Q: The target is a toxin from Pseudomonadota: MVRYRLTQAADQDFERIFEFGIDQFGLAQALEYQNGMKHRFDQLAQQPNLYQAVDHIRQGYRRSVYRAHSIYYRIDQELVLIVRILGRENPETSLPDQSDT
The starting nanobody, numbered sequentially like the target, is: QWQLVESGGGLVQAGGSLRLSCTASGFKSPPRRAGWYRQTAGNEREWVALILRNGKTFYADSVKGRFTISRDNAKNTVYLQMNSLKPEDTAVYYCTADPGGHVPIERNQYWGQGTPVTVSS

Computed backbone of the complex, before any changes:
Amino acid sequence: MVRYRLTQAADQDFERIFEFGIDQFGLAQALEYQNGMKHRFDQLAQQPNLYQAVDHIRQGYRRSVYRAHSIYYRIDQELVLIVRILGRENPETSLPDQSDT
Amino acid sequence: QWQLVESGGGLVQAGGSLRLSCTASGFKSPPRRAGWYRQTAGNEREWVALILRNGKTFYADSVKGRFTISRDNAKNTVYLQMNSLKPEDTAVYYCTADPGGHVPIERNQYWGQGTPVTVSS
């Protein structure tokens, strides 16, 4: 079974989105949004090639849009690595070059 | 290998206090967030309180001002201090944690077994 994990940067993105959601919409809605995104992470692990490759932004990356955010990820062997979760940030300045864990 | 164990539940009179504890084993660092949910018979679990990795806390409106969540990282323990308890606080209280970052797909959320709290009038 293909698994997923978040880089430290993506984990920080995820938590920042949660805190912003609490501030703007309240905890109940922020939890719903975050749980929905976790379900999207599960889908990426099960179907890693379902969403668009974005090699023109950064070689080896794919993008899955979940509501207001873009999930940028790579497929490393048996692992889906979620690298960044961006709203309005320029992905070219936020995505690292391909690297190991 | 990651386990959450709740304790501290019981029977208390309205207006009283209880402190629930949730001790984690197998966690190498503080989780991305931890919290408490509660459930009455026939209903879905509802969130009660959350504490984030950075120490920020959040509460359901129904408990705000009466409940306080805190964490002791040295003991790997999260607490819920429940003051001014009301009969409507009667529920099974569940500890939960999101370890963050490196979670396998099958274990992105951990739950304790639950600790019953009964508030009598």
């Amino acid at each position: 079974m293909v698994r997923y994990r978040l880089t430290q940067a993506a984990d920080q993105d995820f938590e920042r989105i949660f805190e912003f959601g609490i501030d703007q919409f309240g905890l109940a809605q922020a939890l719903e949004y975050q749980n929905g995104m976790k379900h999207r992470f599960d889908q990426l692990a099960q179907q890693p090639n379902l969403y668009q490759a974005v090699d023109h932004i950064r070689q080896g990356y794919r993008r899955s849009v979940y509501r207001a955010h873009s999930i940028y990820y790579r497929i490393d062997q048996e692992l889906v690595l979620i690298v960044r979760i961006l709203g309005r940030e320029n992905p070219e300045t936020s995505l690292p070059d391909q690297s190991d864990t | 290998q990651w386990q959450l164990v709740e304790s501290g539940g019981g029977l208390v009179q309205a207006g009283g206090s209880l402190r629930l504890s949730c001790t984690a084993s197998g966690f190498k660092s503080p989780p991305r967030r931890a919290g408490w949910y509660r459930q009455t018979a026939g209903n879905e679990r509802e969130w009660v309180a959350l504490i984030l990795r950075n120490g920020k806390t959040f509460y359901a409106d129904s408990v705000k001002g009466r409940f306080t969540i805190s964490r002791d990282n040295a003991k790997n323990t999260v607490y819920l201090q429940m003051n001014s308890l009301k009969p409507e606080d009667t529920a099974v209280y569940y500890c939960t944690a999101d370890p963050g970052g490196h979670v396998p797909i099958e274990r992105n959320q951990y739950w304790g077994q639950g600790t019953p709290v009964t508030v009598s009038s």

A: All structures and binding effects here are computed, not measured.

Q: What does R53L+K56L do to the nanobody?

A: It is a poorer predicted binder. In CDR2, R53 forms a salt bridge with target D11, and K56 with target E19. Leucines cannot pair with these acids, which may explain why no reliable pose emerges.

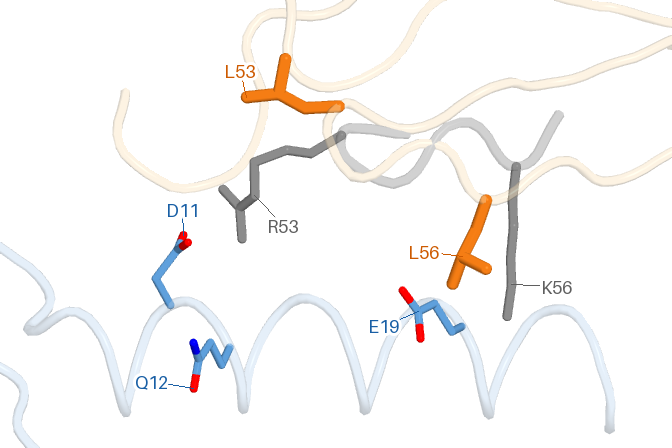
K56L and R53L are shown with old side chains in gray, new ones in orange and target D11, Q12 and E19 in blue. Here and below, any dashes link polar atoms that lie close in one sampled model; the text counts only contacts that most of the models share.

Q: And G100Y+I105V, in CDR3?

A: Predicted binding is about the same, so the start remains the working design. Y100 rests against target D11, and position 105 moves from target Y4 to K38. As the pose shifts, binder K56 gains a salt bridge and R33 loses one, perhaps an even trade.

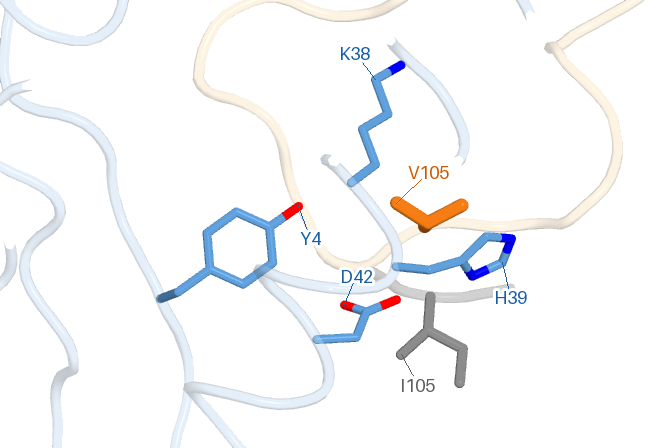
I105V is shown near target Y4 and K38, with the old binder overlaid on the new pose.

Q: What about R53S+N108T?

A: It comes out behind in the prediction. Serine gives up the salt bridge to target D11. In CDR3, threonine hydrogen-bonds to target K38 through its backbone but loses asparagine's bond to target Y4. Either loss could matter.

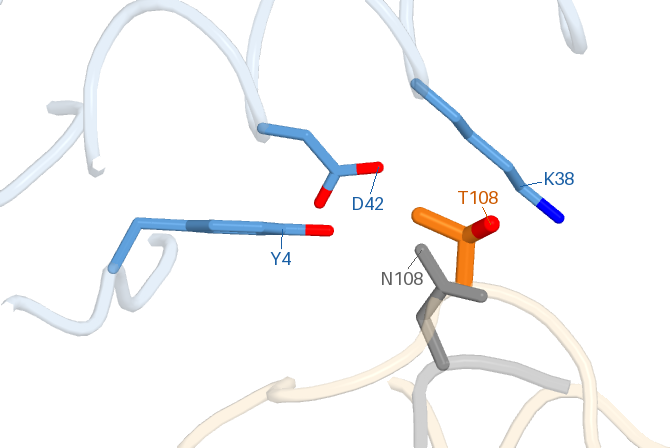
N108T is shown beside target Y4, K38 and D42.

Q: How does L52Y+R53T+I105G fare?

A: It is predicted to impair binding severely, and no dependable pose is found. The replaced side chains lay against target F18, E19 and Y4 and paired with D11, so the damage may be spread across CDR2 and CDR3.

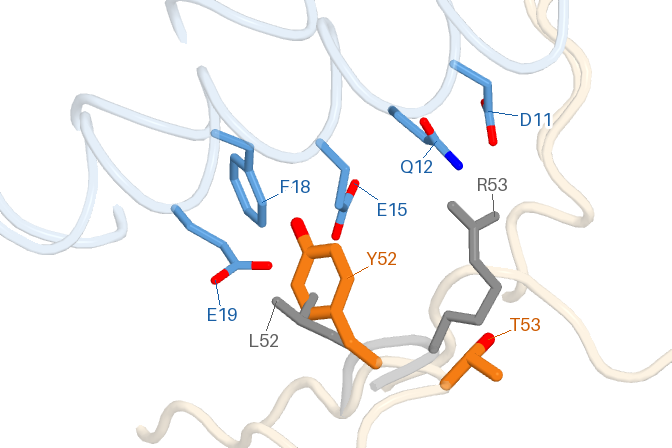
L52Y and R53T are overlaid on the earlier pose, near target D11, F18 and E19.

Q: What happens with R33M+E106P?

A: The predicted effect is roughly neutral, and neither change is kept. In CDR1, methionine retains contact with target F18. It loses arginine's bonds to target E15 and Q34, but relief from the like charge of K38 may compensate. Binder position 106 hardly engages either way.

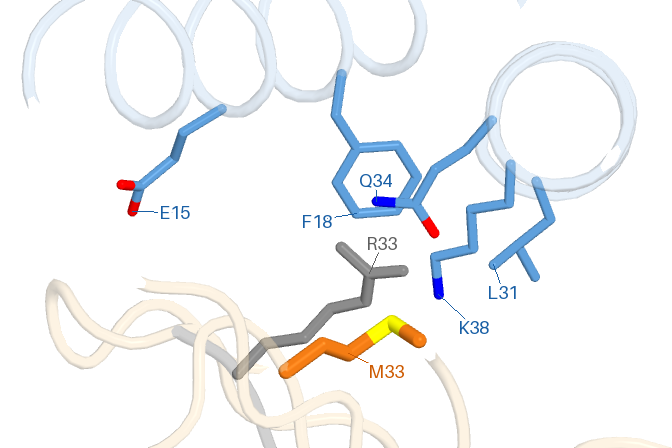
R33M is shown among target E15, F18, Q34 and K38.

Q: And R33M+H102R?

A: This is a better predicted binder and becomes the working design. M33 lies against the target's hydrophobic F18 and L31, while R102 reaches target Q8, where histidine only grazed R5 and L6. Binder R53 adds a salt bridge to target E15. The previous mutant suggests that H102R matters, though it is never seen alone.

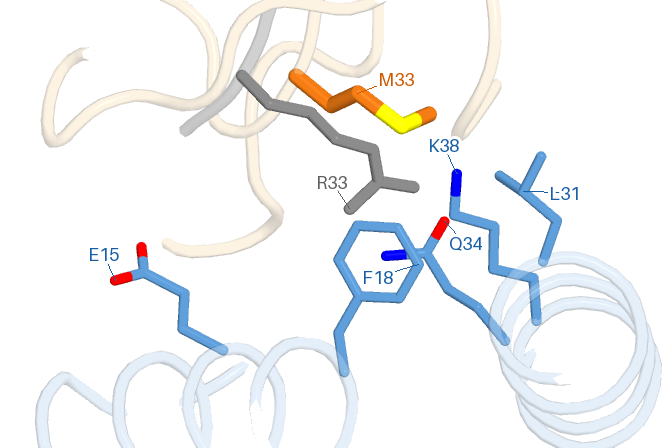
R33M is shown with target E15, F18, L31 and K38.

Q: What does I105L+Q109D do?

A: It is expected to hurt. Position 105 stays marginal, but D109 loses glutamine's hydrogen bond to target K38, and binder D98 and N108 also lose some contact with that lysine. Despite its opposite charge, the aspartate forms no lasting salt bridge.

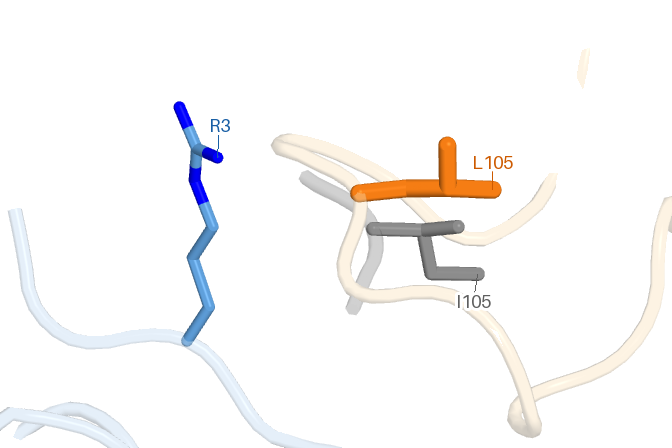
I105L is shown next to target R3.

Q: How about D98W+R102N+P104W?

A: The predicted effect is negative. W98 forfeits the salt bridge to target K38. In a shifted pose, N102 bonds to the backbone of target L6, and position 104 leaves target R5 and L79 for D11, F14 and Q34. These gains apparently fall short of the losses.

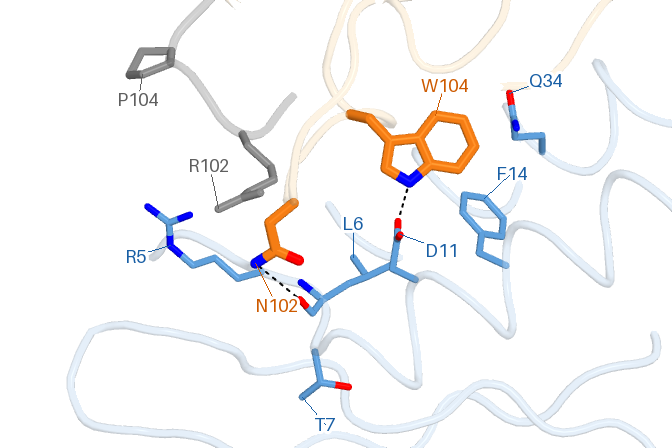
P104W and R102N are shown near target L6, D11, F14 and Q34, with the old binder overlaid on the new pose.

Q: What comes of G100S+G101L?

A: It comes out ahead in the prediction, and both changes are kept. L101 preserves glycine's backbone hydrogen bond to target L6 and adds a side chain nestled among target L6, F14, K38 and F41. Covering this largely hydrophobic patch is a plausible reason, since S100 makes no stable contact, but the changes are not separated. Binder R32 also switches its salt bridge from target D11 to E15.

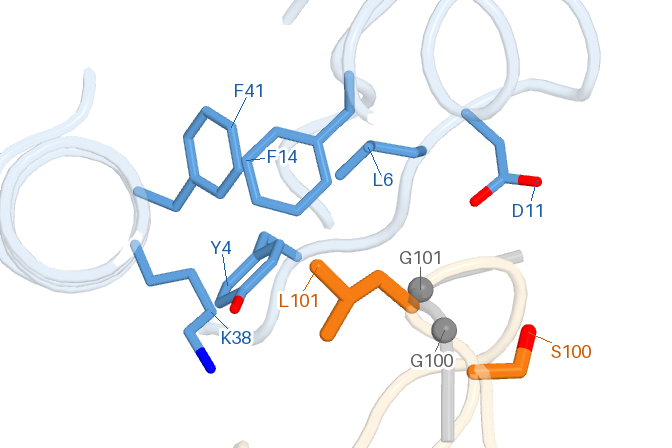
G101L and G100S are shown with target L6, D11, F14, K38 and F41.

Q: And R32Y+K56R?

A: This mutant is a much poorer predicted binder. R56 pairs with target E19 and D23, but Y32 exchanges arginine's bonds to target E15 and Q34 for packing against E15 and F18. The pose moves, binder L50 and L52 leave target F18, and L101 loses its backbone bond. That wider disruption may outweigh the gains.

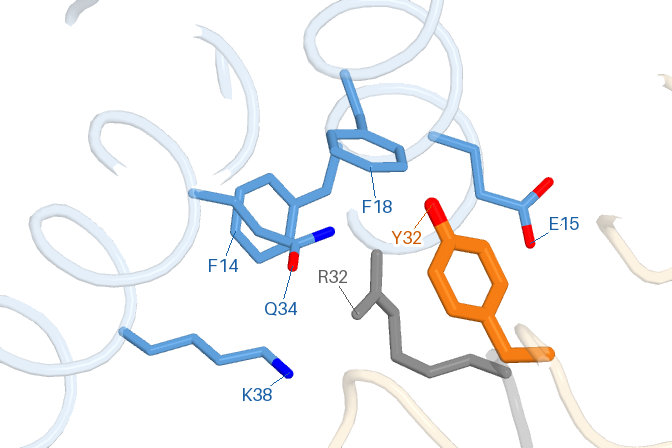
R32Y is shown beside target F14, E15, F18 and Q34.

Q: What is the effect of L52M+N54I?

A: It is expected to hurt badly. M52 still touches target F18 but trades E19 for E15, and isoleucine cannot make asparagine's hydrogen bond to E19. Binder K56 loses its salt bridge there too, suggesting that CDR2 has lost its hold on this acid.

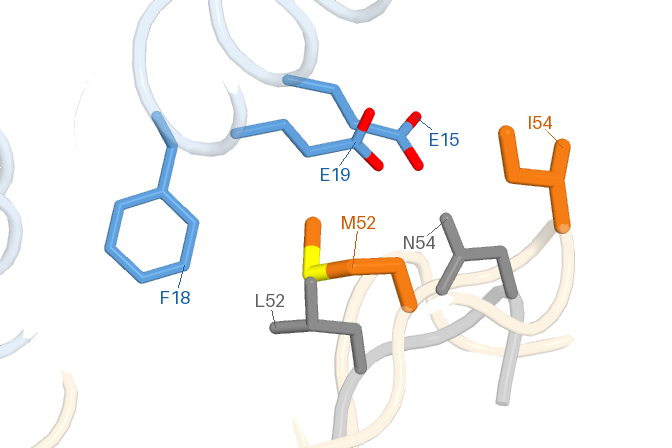
L52M and N54I are shown with target E15, F18 and E19.

Q: How does R53Y+P104D compare?

A: It falls behind in the prediction. Neither new side chain keeps a lasting contact, so the salt bridge to target D11 and proline's packing against target R3 and R5 disappear. New contacts between binder R107 and target Y4 seem insufficient to compensate.

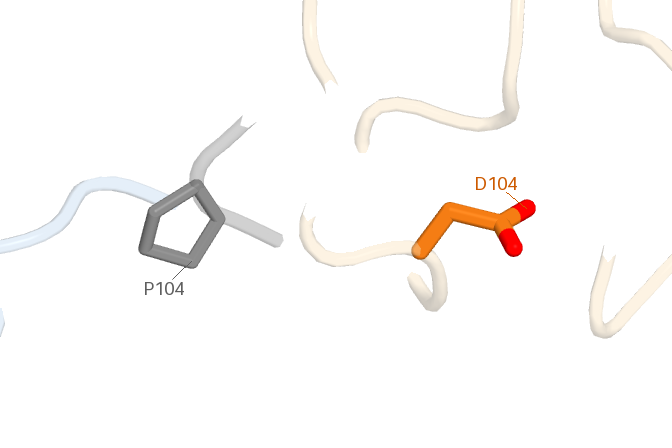
P104D is shown with the old binder overlaid on the new pose and no target residue near enough to draw.

Q: What about L50D+L52P?

A: It is predicted to impair binding. L50 lay against target F18 and L27, whereas aspartate only brushes L27, and P52 keeps target F18 but loses E19. A charge probably suits this hydrophobic surface poorly, and proline may also strain CDR2.

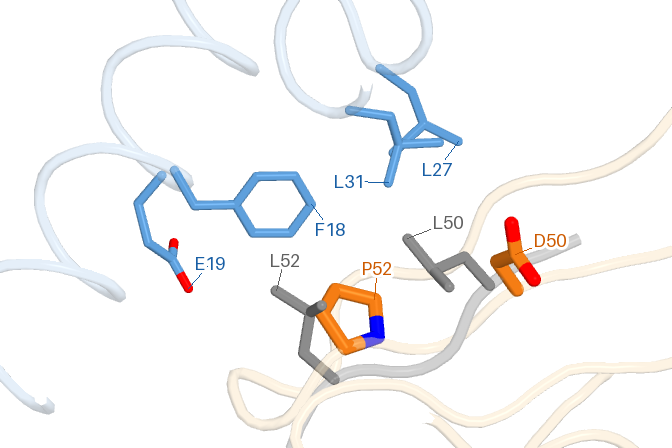
L50D and L52P are shown near target F18, E19 and L27.

Q: And R53S+F58D?

A: The predicted effect is strongly negative. Serine removes the salt bridge to target D11, and an aromatic ring against target I22 gives way to a carboxylate against L27. Making CDR2 more negative probably works against it on a helix that is both acidic and hydrophobic.

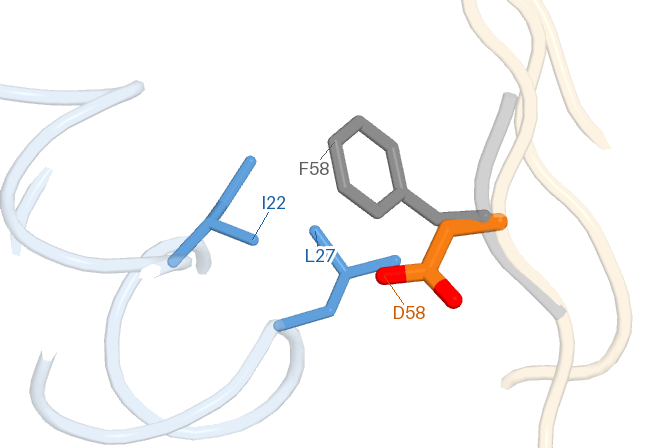
F58D is shown beside target I22 and L27.

Q: What does R32Y+F58V+N108T give?

A: It is predicted to improve binding and becomes the working design. Y32 now hydrogen-bonds to target D11 and lies against F14, and arginine's charge near target K38 is gone. V58 touches target I22 and L27, while T108 holds target K38 but loses Y4. R32Y and N108T each appeared in a mutant that fell behind, so their value may depend on context, and no single change can take the credit.

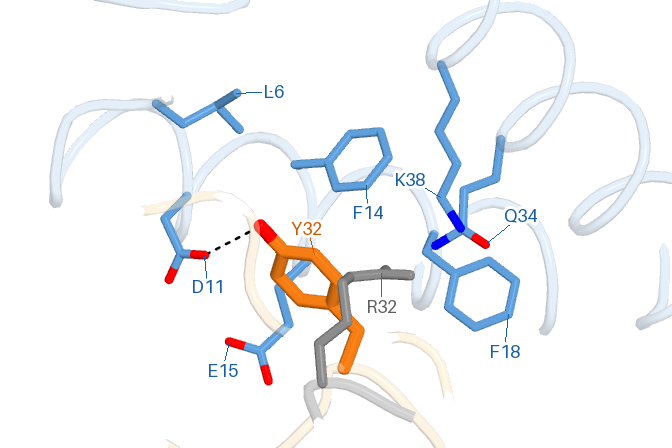
R32Y is shown among target D11, F14, E15 and K38.

Q: How does L50F+R53Y+R102K turn out?

A: It comes out far behind in the prediction. F50 stays on target L27 and K102 pairs with target D11, but Y53 replaces salt bridges to target D11 and E15 with a hydrogen bond to E19. The pose shifts and binder Y32 leaves target D11 and F14, which probably adds to the cost.

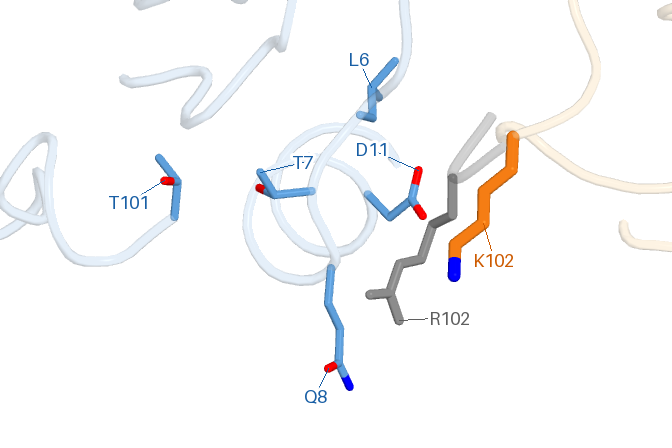
R102K is shown near target Q8 and D11.

Q: And R53S+P104E+I105L?

A: This is a far poorer predicted binder. S53 hydrogen-bonds to target E15 but cannot supply arginine's salt bridges. Position 104 moves from target R5 to R3 and L79, and L105 loses the backbone bond to target V2. Binder Y32 also leaves target D11, so a looser grip on that acid may contribute.

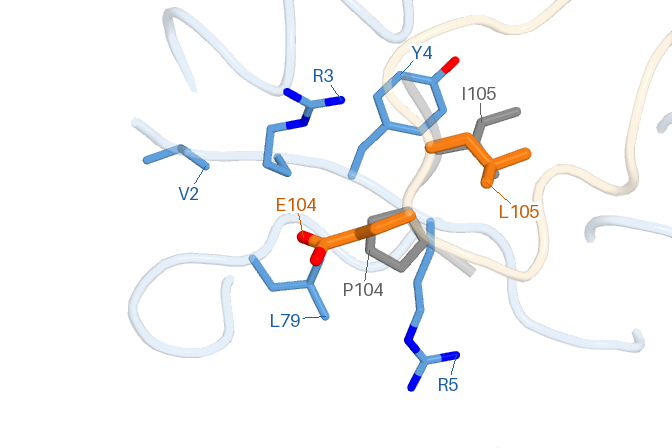
P104E and I105L are shown with target V2, R3, R5 and L79.

Q: Which design is best overall?

A: The one carrying R32Y+M33's change R33M+F58V+G100S+G101L+H102R+N108T, a far better predicted binder than the start, with a confidently modelled interface: QWQLVESGGGLVQAGGSLRLSCTASGFKSPPYMAGWYRQTAGNEREWVALILRNGKTVYADSVKGRFTISRDNAKNTVYLQMNSLKPEDTAVYYCTADPSLRVPIERTQYWGQGTPVTVSS

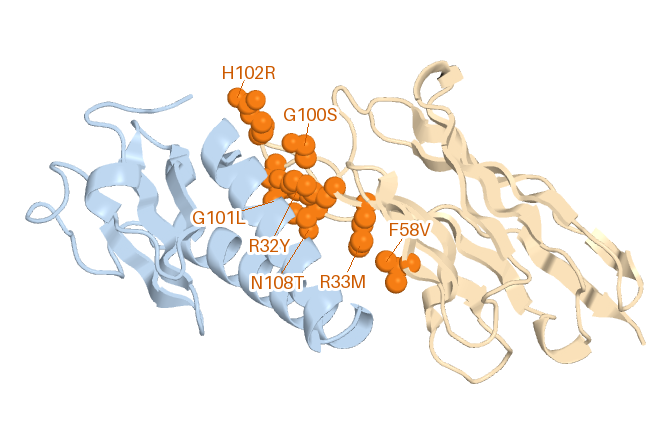
The whole complex is shown with the target in pale blue, the binder in pale orange and side chains that differ from the start as orange spheres.

Q: What does this target want from a binder?

A: The predictions favor positive and polar partners for the target's acids: binder R53 at D11 and E15, N54 at E19, K56 at D23, and Y32, S100 and R102 around D11. They favor hydrophobic side chains, binder M33, W47, L50, L52 and V58, over target F18, I22, L27 and L31. In CDR3, they favor L101 against target Y4, L6 and F41, backbone bonds from L101 and I105 to target L6 and V2, and D98 and T108 holding target K38.

Because the changes come in groups, what to avoid is an inference. Every mutant replacing binder R53 falls behind in the prediction, as do those that put aspartate at 50 or 58, strip CDR2 of its contacts with target E19, replace binder P104 or remove the salt bridge from binder D98.